# Fitting a minibinder to a SAM-dependent methyltransferase

A tryptophan on one strand of the target, a SAM-dependent methyltransferase from Actinomycetes, offers both a broad ring for packing and a hydrogen bond. The first helix of a 67-residue minibinder rests against it, while the binder's strand pairs with target strands and its other two helices meet a mixture of nonpolar and charged residues.

Target sequence: MPAELTARGASVVGIEGSPRLLEHAAVRLAGRAELRQHDLEMPLAFAADASFDGAVMALVVHYVDARRQLLAELARVLRPGGWLVVSTMHPTADWNRFGGSYYAVEKVDRPVAQGRCHTHYWRMPLETFLAELLGAGFVLERLVEPRPAPELRQIDPEAHDKLHTAPCFLTVRLRRP

Starting binder: MVGILLLKFDNGDEERSERVAEEVFEIFSNLASPDDEEFVTFVDDDDDDAFEKFVDALISKIISIAS

Modelled complex:
Amino acid sequence: MPAELTARGASVVGIEGSPRLLEHAAVRLAGRAELRQHDLEMPLAFAADASFDGAVMALVVHYVDARRQLLAELARVLRPGGWLVVSTMHPTADWNRFGGSYYAVEKVDRPVAQGRCHTHYWRMPLETFLAELLGAGFVLERLVEPRPAPELRQIDPEAHDKLHTAPCFLTVRLRRP
Amino acid sequence: MVGILLLKFDNGDEERSERVAEEVFEIFSNLASPDDEEFVTFVDDDDDDAFEKFVDALISKIISIAS
Repeated sequence: MPAELTARGASVVGIEGSPRLLEHAAVRLAGRAELRQHDLEMPLAFAADASFDGAVMALVVHYVDARRQLLAELARVLRPGGWLVVSTMHPTADWNRFGGSYYAVEKVDRPVAQGRCHTHYWRMPLETFLAELLGAGFVLERLVEPRPAPELRQIDPEAHDKLHTAPCFLTVRLRRP
Repeated sequence: MVGILLLKFDNGDEERSERVAEEVFEIFSNLASPDDEEFVTFVDDDDDDAFEKFVDALISKIISIAS
């Protein structure tokens, strides 16, 4: 039973509207995760103060209108000294796609499903993104703008050149004091 | 589409918590690796379905590491 003993090291609560994500997590965790569908525009009422050690916000922050509320809720549910890792699209990637001012804070409209549907999300400069995180009381510990792996150049030189020229993603690690 | 994970480590295991924080950060620090076919397809084709599958795979990996 070594795998079962190892799996007892953590409890995970996943928040997502996608049944596919929730389904994958349930299979992986063999019932050790509490998976829930929750509207990120609403407070995390199911979670008690200071009840978690860490949080991950994976490529979702740009879709939330009530970001300050969400960040305040993440700070509330994390214990003092808890961590937050946020990964998001890099502001320069949005700027390259939509043009206009890099400094714009605005909702943009991107066609998906070959033009049949649209997704709406916020573009913003790096300073706005960081200001919202810091305004919630988090301390920034690390920031990375991922570079392409050198091996990618041989497999897909066009993708390598895009990623080598300008960052596509942005990752930060934050601390709740 | 893509969500939030909240993690709690049994018995206040701060060392495991910090190790997972580092591993999660590294996962997102290496998003442009050759092993991420869905990411490569998104970069080449601006394919939102490939992007969504790529992100779903990342979330599954993080949940596995935390377990």

All structures and effects on binding described here are computed, not measured. Each variant is compared with its parent, the best design up to that point.

## 1. Position 21

Problem: What happens on changing alanine 21 to glutamate in the binder's first helix?

Solution: The substitution is predicted to be tolerated, and the parent stays. Like alanine, Glu21 lies against target Trp83, and it adds salt bridges to target Arg173 and Arg175. However, it sits near the like charge of target Glu141, and binder Glu18 loses its own bridge to Arg175. These gains and costs may cancel.

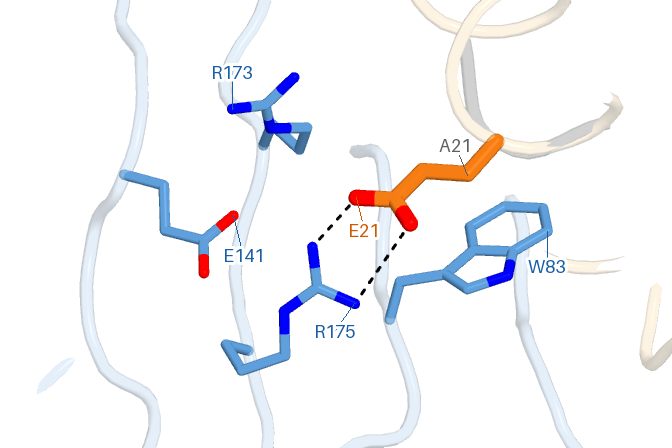
Alanine 21 to glutamate beside target Trp83, Glu141, Arg173 and Arg175, with the old side chain gray, the new one orange and target residues blue. Dashes in these pictures mark polar contacts in a single prediction; only those that persist from model to model count as bonds in the text.

## 2. Positions 28 and 43

Problem: How does the binder fare with phenylalanine 28 to histidine in its first helix and valine 43 to isoleucine in its second?

Solution: Predicted affinity is about the same, and neither substitution is kept. His28 stays against target Ser87 and Thr171 and hydrogen bonds to the serine, but gives up Val56, Ala58 and Val85. Ile43 keeps most of valine's contacts, including target Ala159 and Leu163. The new hydrogen bond might offset the lost packing, though the two substitutions' effects cannot be separated.

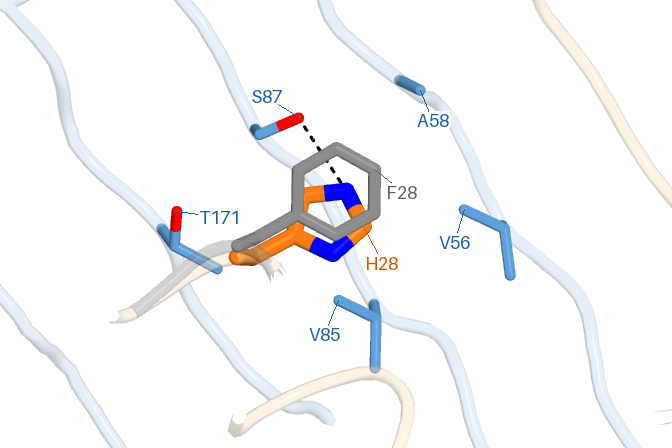
Phenylalanine 28 to histidine, with target Val56, Ala58, Val85, Ser87 and Thr171.

## 3. Position 54

Problem: Does phenylalanine 54 to leucine, in the binder's third helix, make a difference?

Solution: Binding is predicted to change little, so the parent stands. Phe54 only grazes target Phe169, and leucine has no lasting target contact. The ring probably contributes little to the interface.

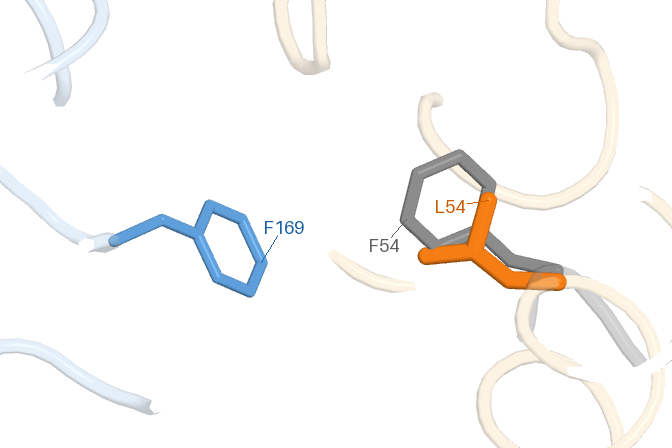
Phenylalanine 54 to leucine, near target Phe169.

## 4. Positions 40 and 44

Problem: What follows from combining valine 40 to leucine with aspartate 44 to glutamate in the binder's second helix?

Solution: The pair is predicted to strengthen binding, and this variant becomes the parent. Binder Val40 lies against the charged target Asp156, whereas the longer leucine reaches Leu152, a more suitable nonpolar partner. Glu44 gains packing with target Ala159 and a backbone hydrogen bond to Lys162, although it remains near Asp156 and approaches Glu158, both like charges. Better packing may outweigh that repulsion, but neither substitution can be credited alone.

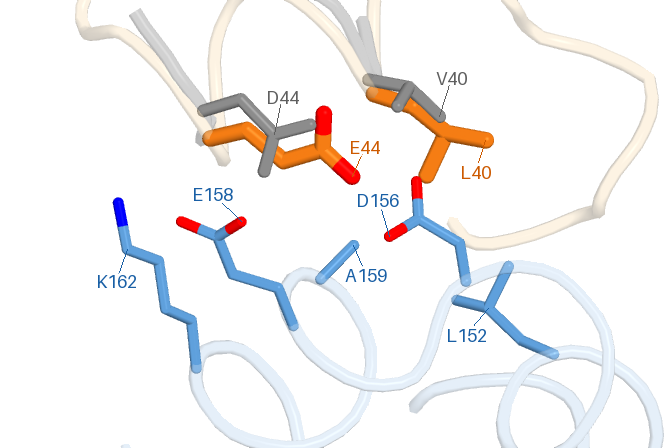
Valine 40 to leucine and aspartate 44 to glutamate, with target Leu152, Asp156, Glu158, Ala159 and Lys162.

## 5. Position 14

Problem: Glutamate 14 to arginine reverses a charge in the binder's first helix. What is the effect?

Solution: The reversal is predicted to be tolerated, but is not carried forward. Glu14 hardly reaches target Arg79, while Arg14 rests against it. The added contact may be offset by bringing two positive charges together.

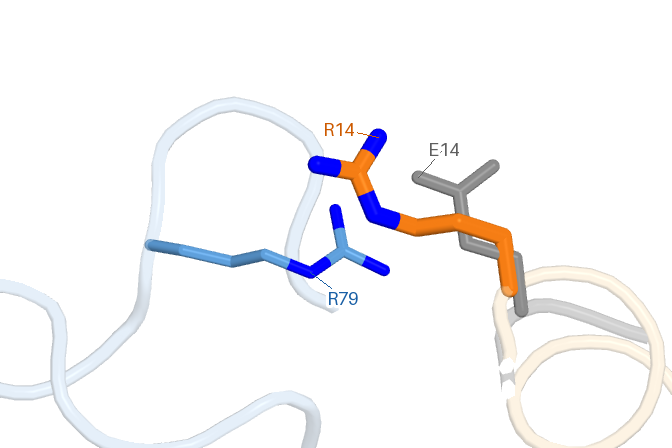
Glutamate 14 to arginine, beside target Arg79.

## 6. Position 64

Problem: What does serine 64 to aspartate do near the end of the binder's third helix?

Solution: Predicted affinity holds steady, and the parent is retained. Aspartate turns a marginal contact with target Arg32 into a salt bridge. Pairing charges costs them some favorable contact with water, which could explain the lack of benefit.

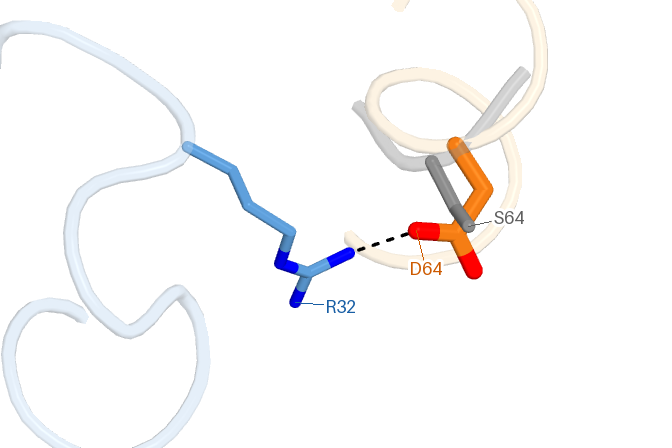
Serine 64 to aspartate, beside target Arg32.

## 7. Position 67

Problem: How does serine 67 to alanine, at the binder's last residue, compare with the parent?

Solution: It is predicted to be neutral and is set aside. Serine merely brushes target Arg8 and Arg32, and alanine is just as loosely placed by Ala10 and Arg32. Little seems to depend on this side chain.

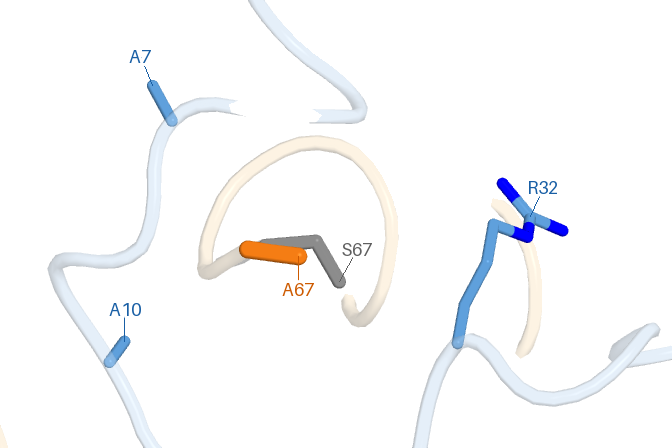
Serine 67 to alanine, with target Ala7, Ala10 and Arg32.

## 8. Position 62

Problem: What comes of isoleucine 62 to arginine in the binder's third helix?

Solution: Predicted affinity decreases, so Ile62 stays. Isoleucine packs against target Val56, while arginine finds no stable partner on the target. Binder Phe28 also loses contact with Val56. A long, charged side chain probably disrupts the nonpolar cluster around this valine.

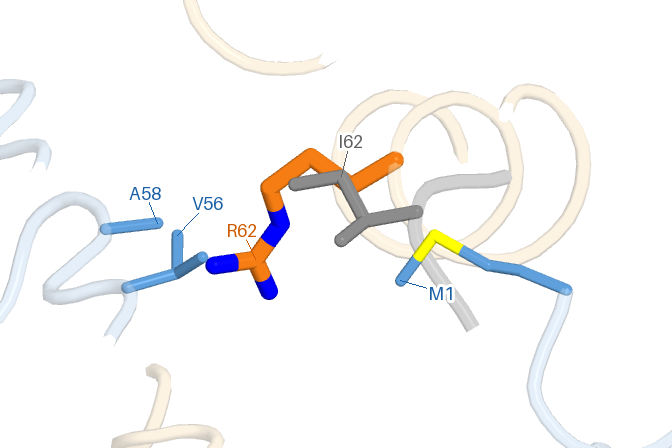
Isoleucine 62 to arginine, with target Met1, Val56 and Ala58.

## 9. Position 2

Problem: Valine 2 to isoleucine adds a carbon in the binder's opening loop. Does it matter?

Solution: The substitution is predicted to be tolerated, leaving the parent in place. Val2 makes only a glancing contact with target Glu16, whereas Ile2 nestles among Gly14, Ala25, Leu29 and Leu35. The contacts do not explain why this extra packing brings no gain.

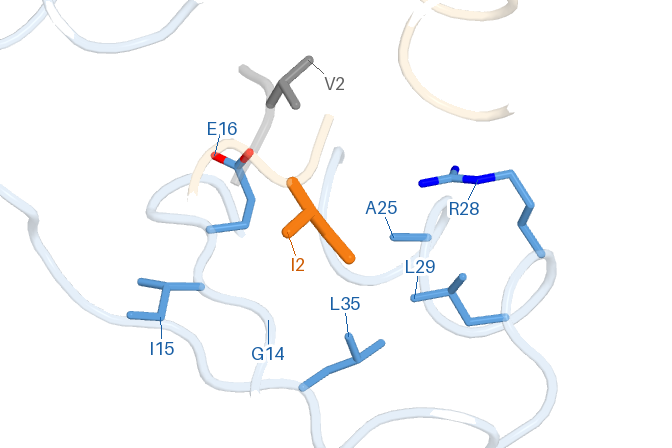
Valine 2 to isoleucine, with the old binder laid onto the new pose, near target Gly14, Glu16, Ala25, Leu29 and Leu35.

## 10. Position 6

Problem: What is the result of leucine 6 to glutamine in the binder's strand?

Solution: Predicted affinity is essentially unchanged, and Leu6 is retained. Glutamine loses packing with target Ile15 and Phe46, but preserves contact with Phe52 and the backbone hydrogen bond to Val13. The surviving strand pairing may be enough to accommodate a polar side chain.

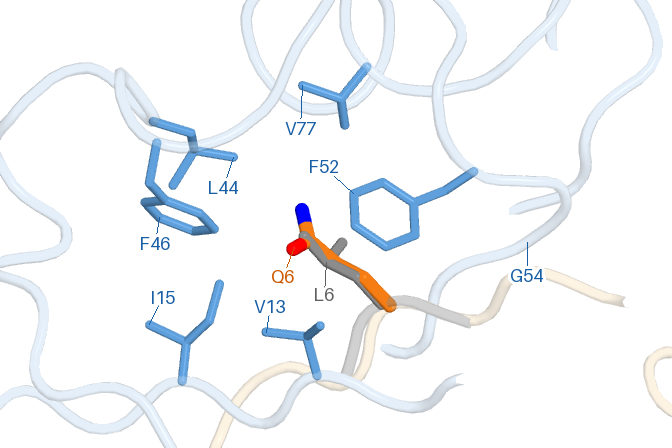
Leucine 6 to glutamine, among target residues including Val13, Ile15, Phe46 and Phe52.

## 11. Position 48

Problem: Aspartate 48 to methionine removes a charge from the binder's third helix. How does the variant fare?

Solution: The substitution is predicted to be advantageous and joins the parent. Asp48 forms a salt bridge with target Arg110, and Met48 packs against that arginine instead. Nearby, binder Asp46 gains a backbone hydrogen bond to Arg110 and packing with target Arg97. Since Asp46 already pairs with both arginines, a second acid may be worth less than a flexible nonpolar chain lying along Arg110.

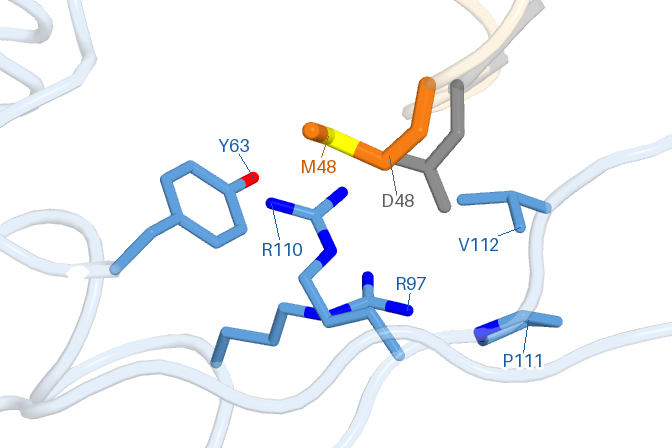
Aspartate 48 to methionine, with target Tyr63, Arg97, Arg110, Pro111 and Val112.

## 12. Position 28

Problem: What happens with phenylalanine 28 to leucine in the binder's first helix?

Solution: Predicted affinity increases, and Leu28 is carried forward. Leucine keeps the contact with target Ser87 and the backbone hydrogen bond to Thr171, but sheds the ring's packing against Val56, Ala58 and Thr171. Meanwhile, binder Leu5 comes to rest on Val56. A smaller nonpolar residue may let its neighbors settle more closely. Histidine, also smaller but polar, shows no predicted gain when paired with Ile43, so size alone may not suffice.

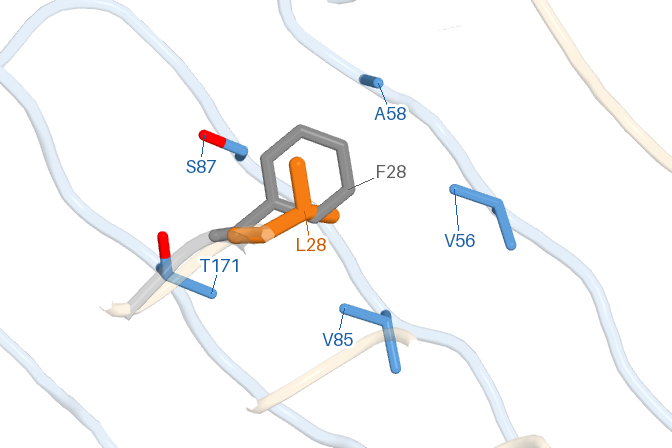
Phenylalanine 28 to leucine, with target Val56, Ala58, Val85, Ser87 and Thr171.

## 13. Position 5

Problem: What does leucine 5 to alanine do in the binder's strand?

Solution: It is predicted to weaken binding, so the parent keeps Leu5. The backbone hydrogen bond with target Val56 survives, but alanine no longer packs against that residue. This suggests that the side chain contributes something strand pairing cannot supply.

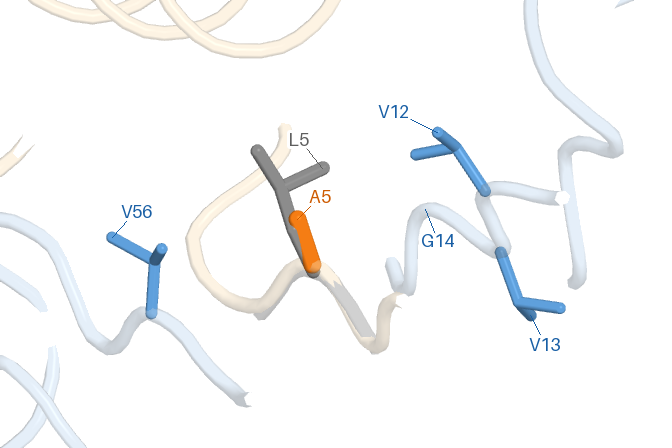
Leucine 5 to alanine, with target Val12, Val13, Gly14 and Val56.

## 14. Position 22

Problem: Glutamate 22 to aspartate shortens a side chain in the binder's first helix. What follows?

Solution: The shorter acid is predicted to be tolerated, and the parent remains. Glu22 bridges to target Arg142 and Arg173, while Asp22 reaches only Arg173. The bridge to Arg142 appears dispensable.

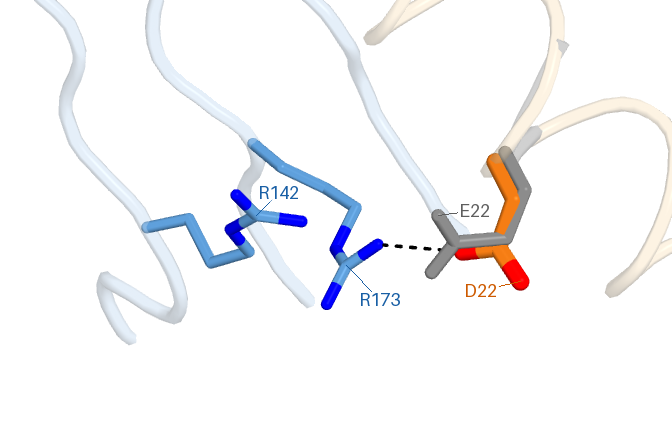
Glutamate 22 to aspartate, with target Arg142 and Arg173.

## 15. Positions 4 and 43

Problem: What is the effect of isoleucine 4 to methionine in the binder's strand, together with valine 43 to serine in its second helix?

Solution: The pair is predicted to be severely damaging and is discarded. Met4 keeps the backbone hydrogen bond to target Ile15 and packing with target Ile15, Leu40 and Met57, exchanging Leu70 for Leu44 and Leu74. Next door, binder Gly3 loses its backbone bond to Ile15, and binder Leu5 its packing with Val56. The small, polar Ser43 loses valine's hold on target Ala159, Lys162 and Leu163. A disturbed strand, a loosened helix or both could be responsible.

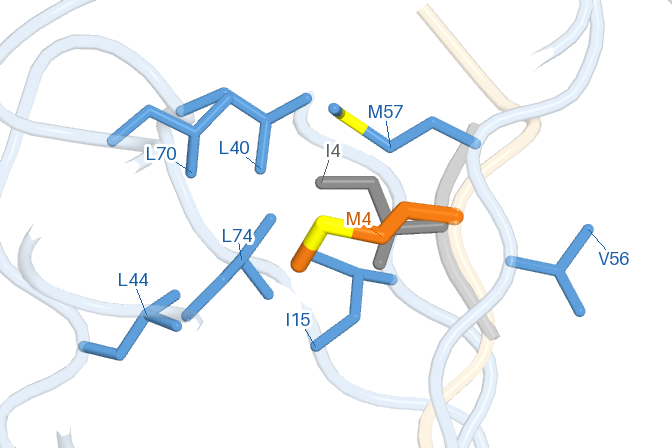
Isoleucine 4 to methionine, with target Ile15, Leu40, Leu44, Val56, Met57, Leu70 and Leu74.

## The final design and what the target wants

The best design combines valine 40 to leucine, aspartate 44 to glutamate, aspartate 48 to methionine and phenylalanine 28 to leucine. Its predicted binding is far better than that of the starting binder, and its interface is modelled with confidence.

Final binder: MVGILLLKFDNGDEERSERVAEEVFEILSNLASPDDEEFLTFVEDDDMDAFEKFVDALISKIISIAS

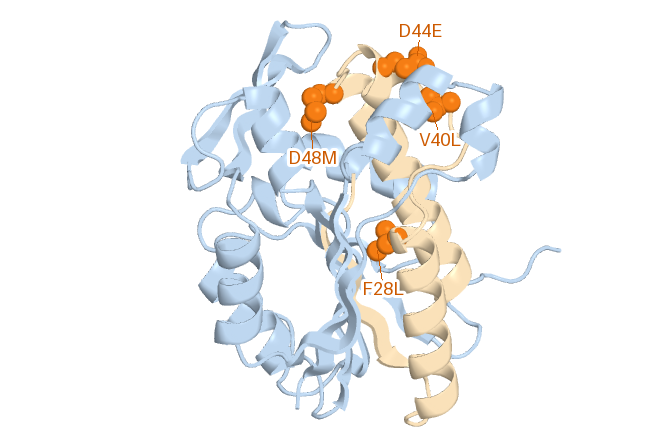
The final complex, with the target pale blue, the binder pale orange and side chains that differ from the start as orange spheres.

The predictions favor a binder strand, spanning positions 3 to 9, whose backbone pairs with the target around Val13 and Val56. Binder Ile4 sits among nonpolar target residues, and positions 5 and 62 are best served by hydrophobic side chains large enough to reach Val56.

Along the binder's first helix, Val20 and Ala21 cover target Trp83, Phe25 lies across target Val144 and Thr171, and leucine is preferred to phenylalanine at 28. In the second helix, the predictions favor Leu40 together with Glu44, and valine at 43, with isoleucine tolerated alongside His28. In the third, methionine is preferred to aspartate at 48, beside target Arg110.

The predictions argue against arginine at 62, alanine at 5, and methionine at 4 combined with serine at 43. New salt bridges from positions 21 and 64 bring no predicted advantage, so well-fitted nonpolar side chains appear more valuable on this target than extra charge pairs.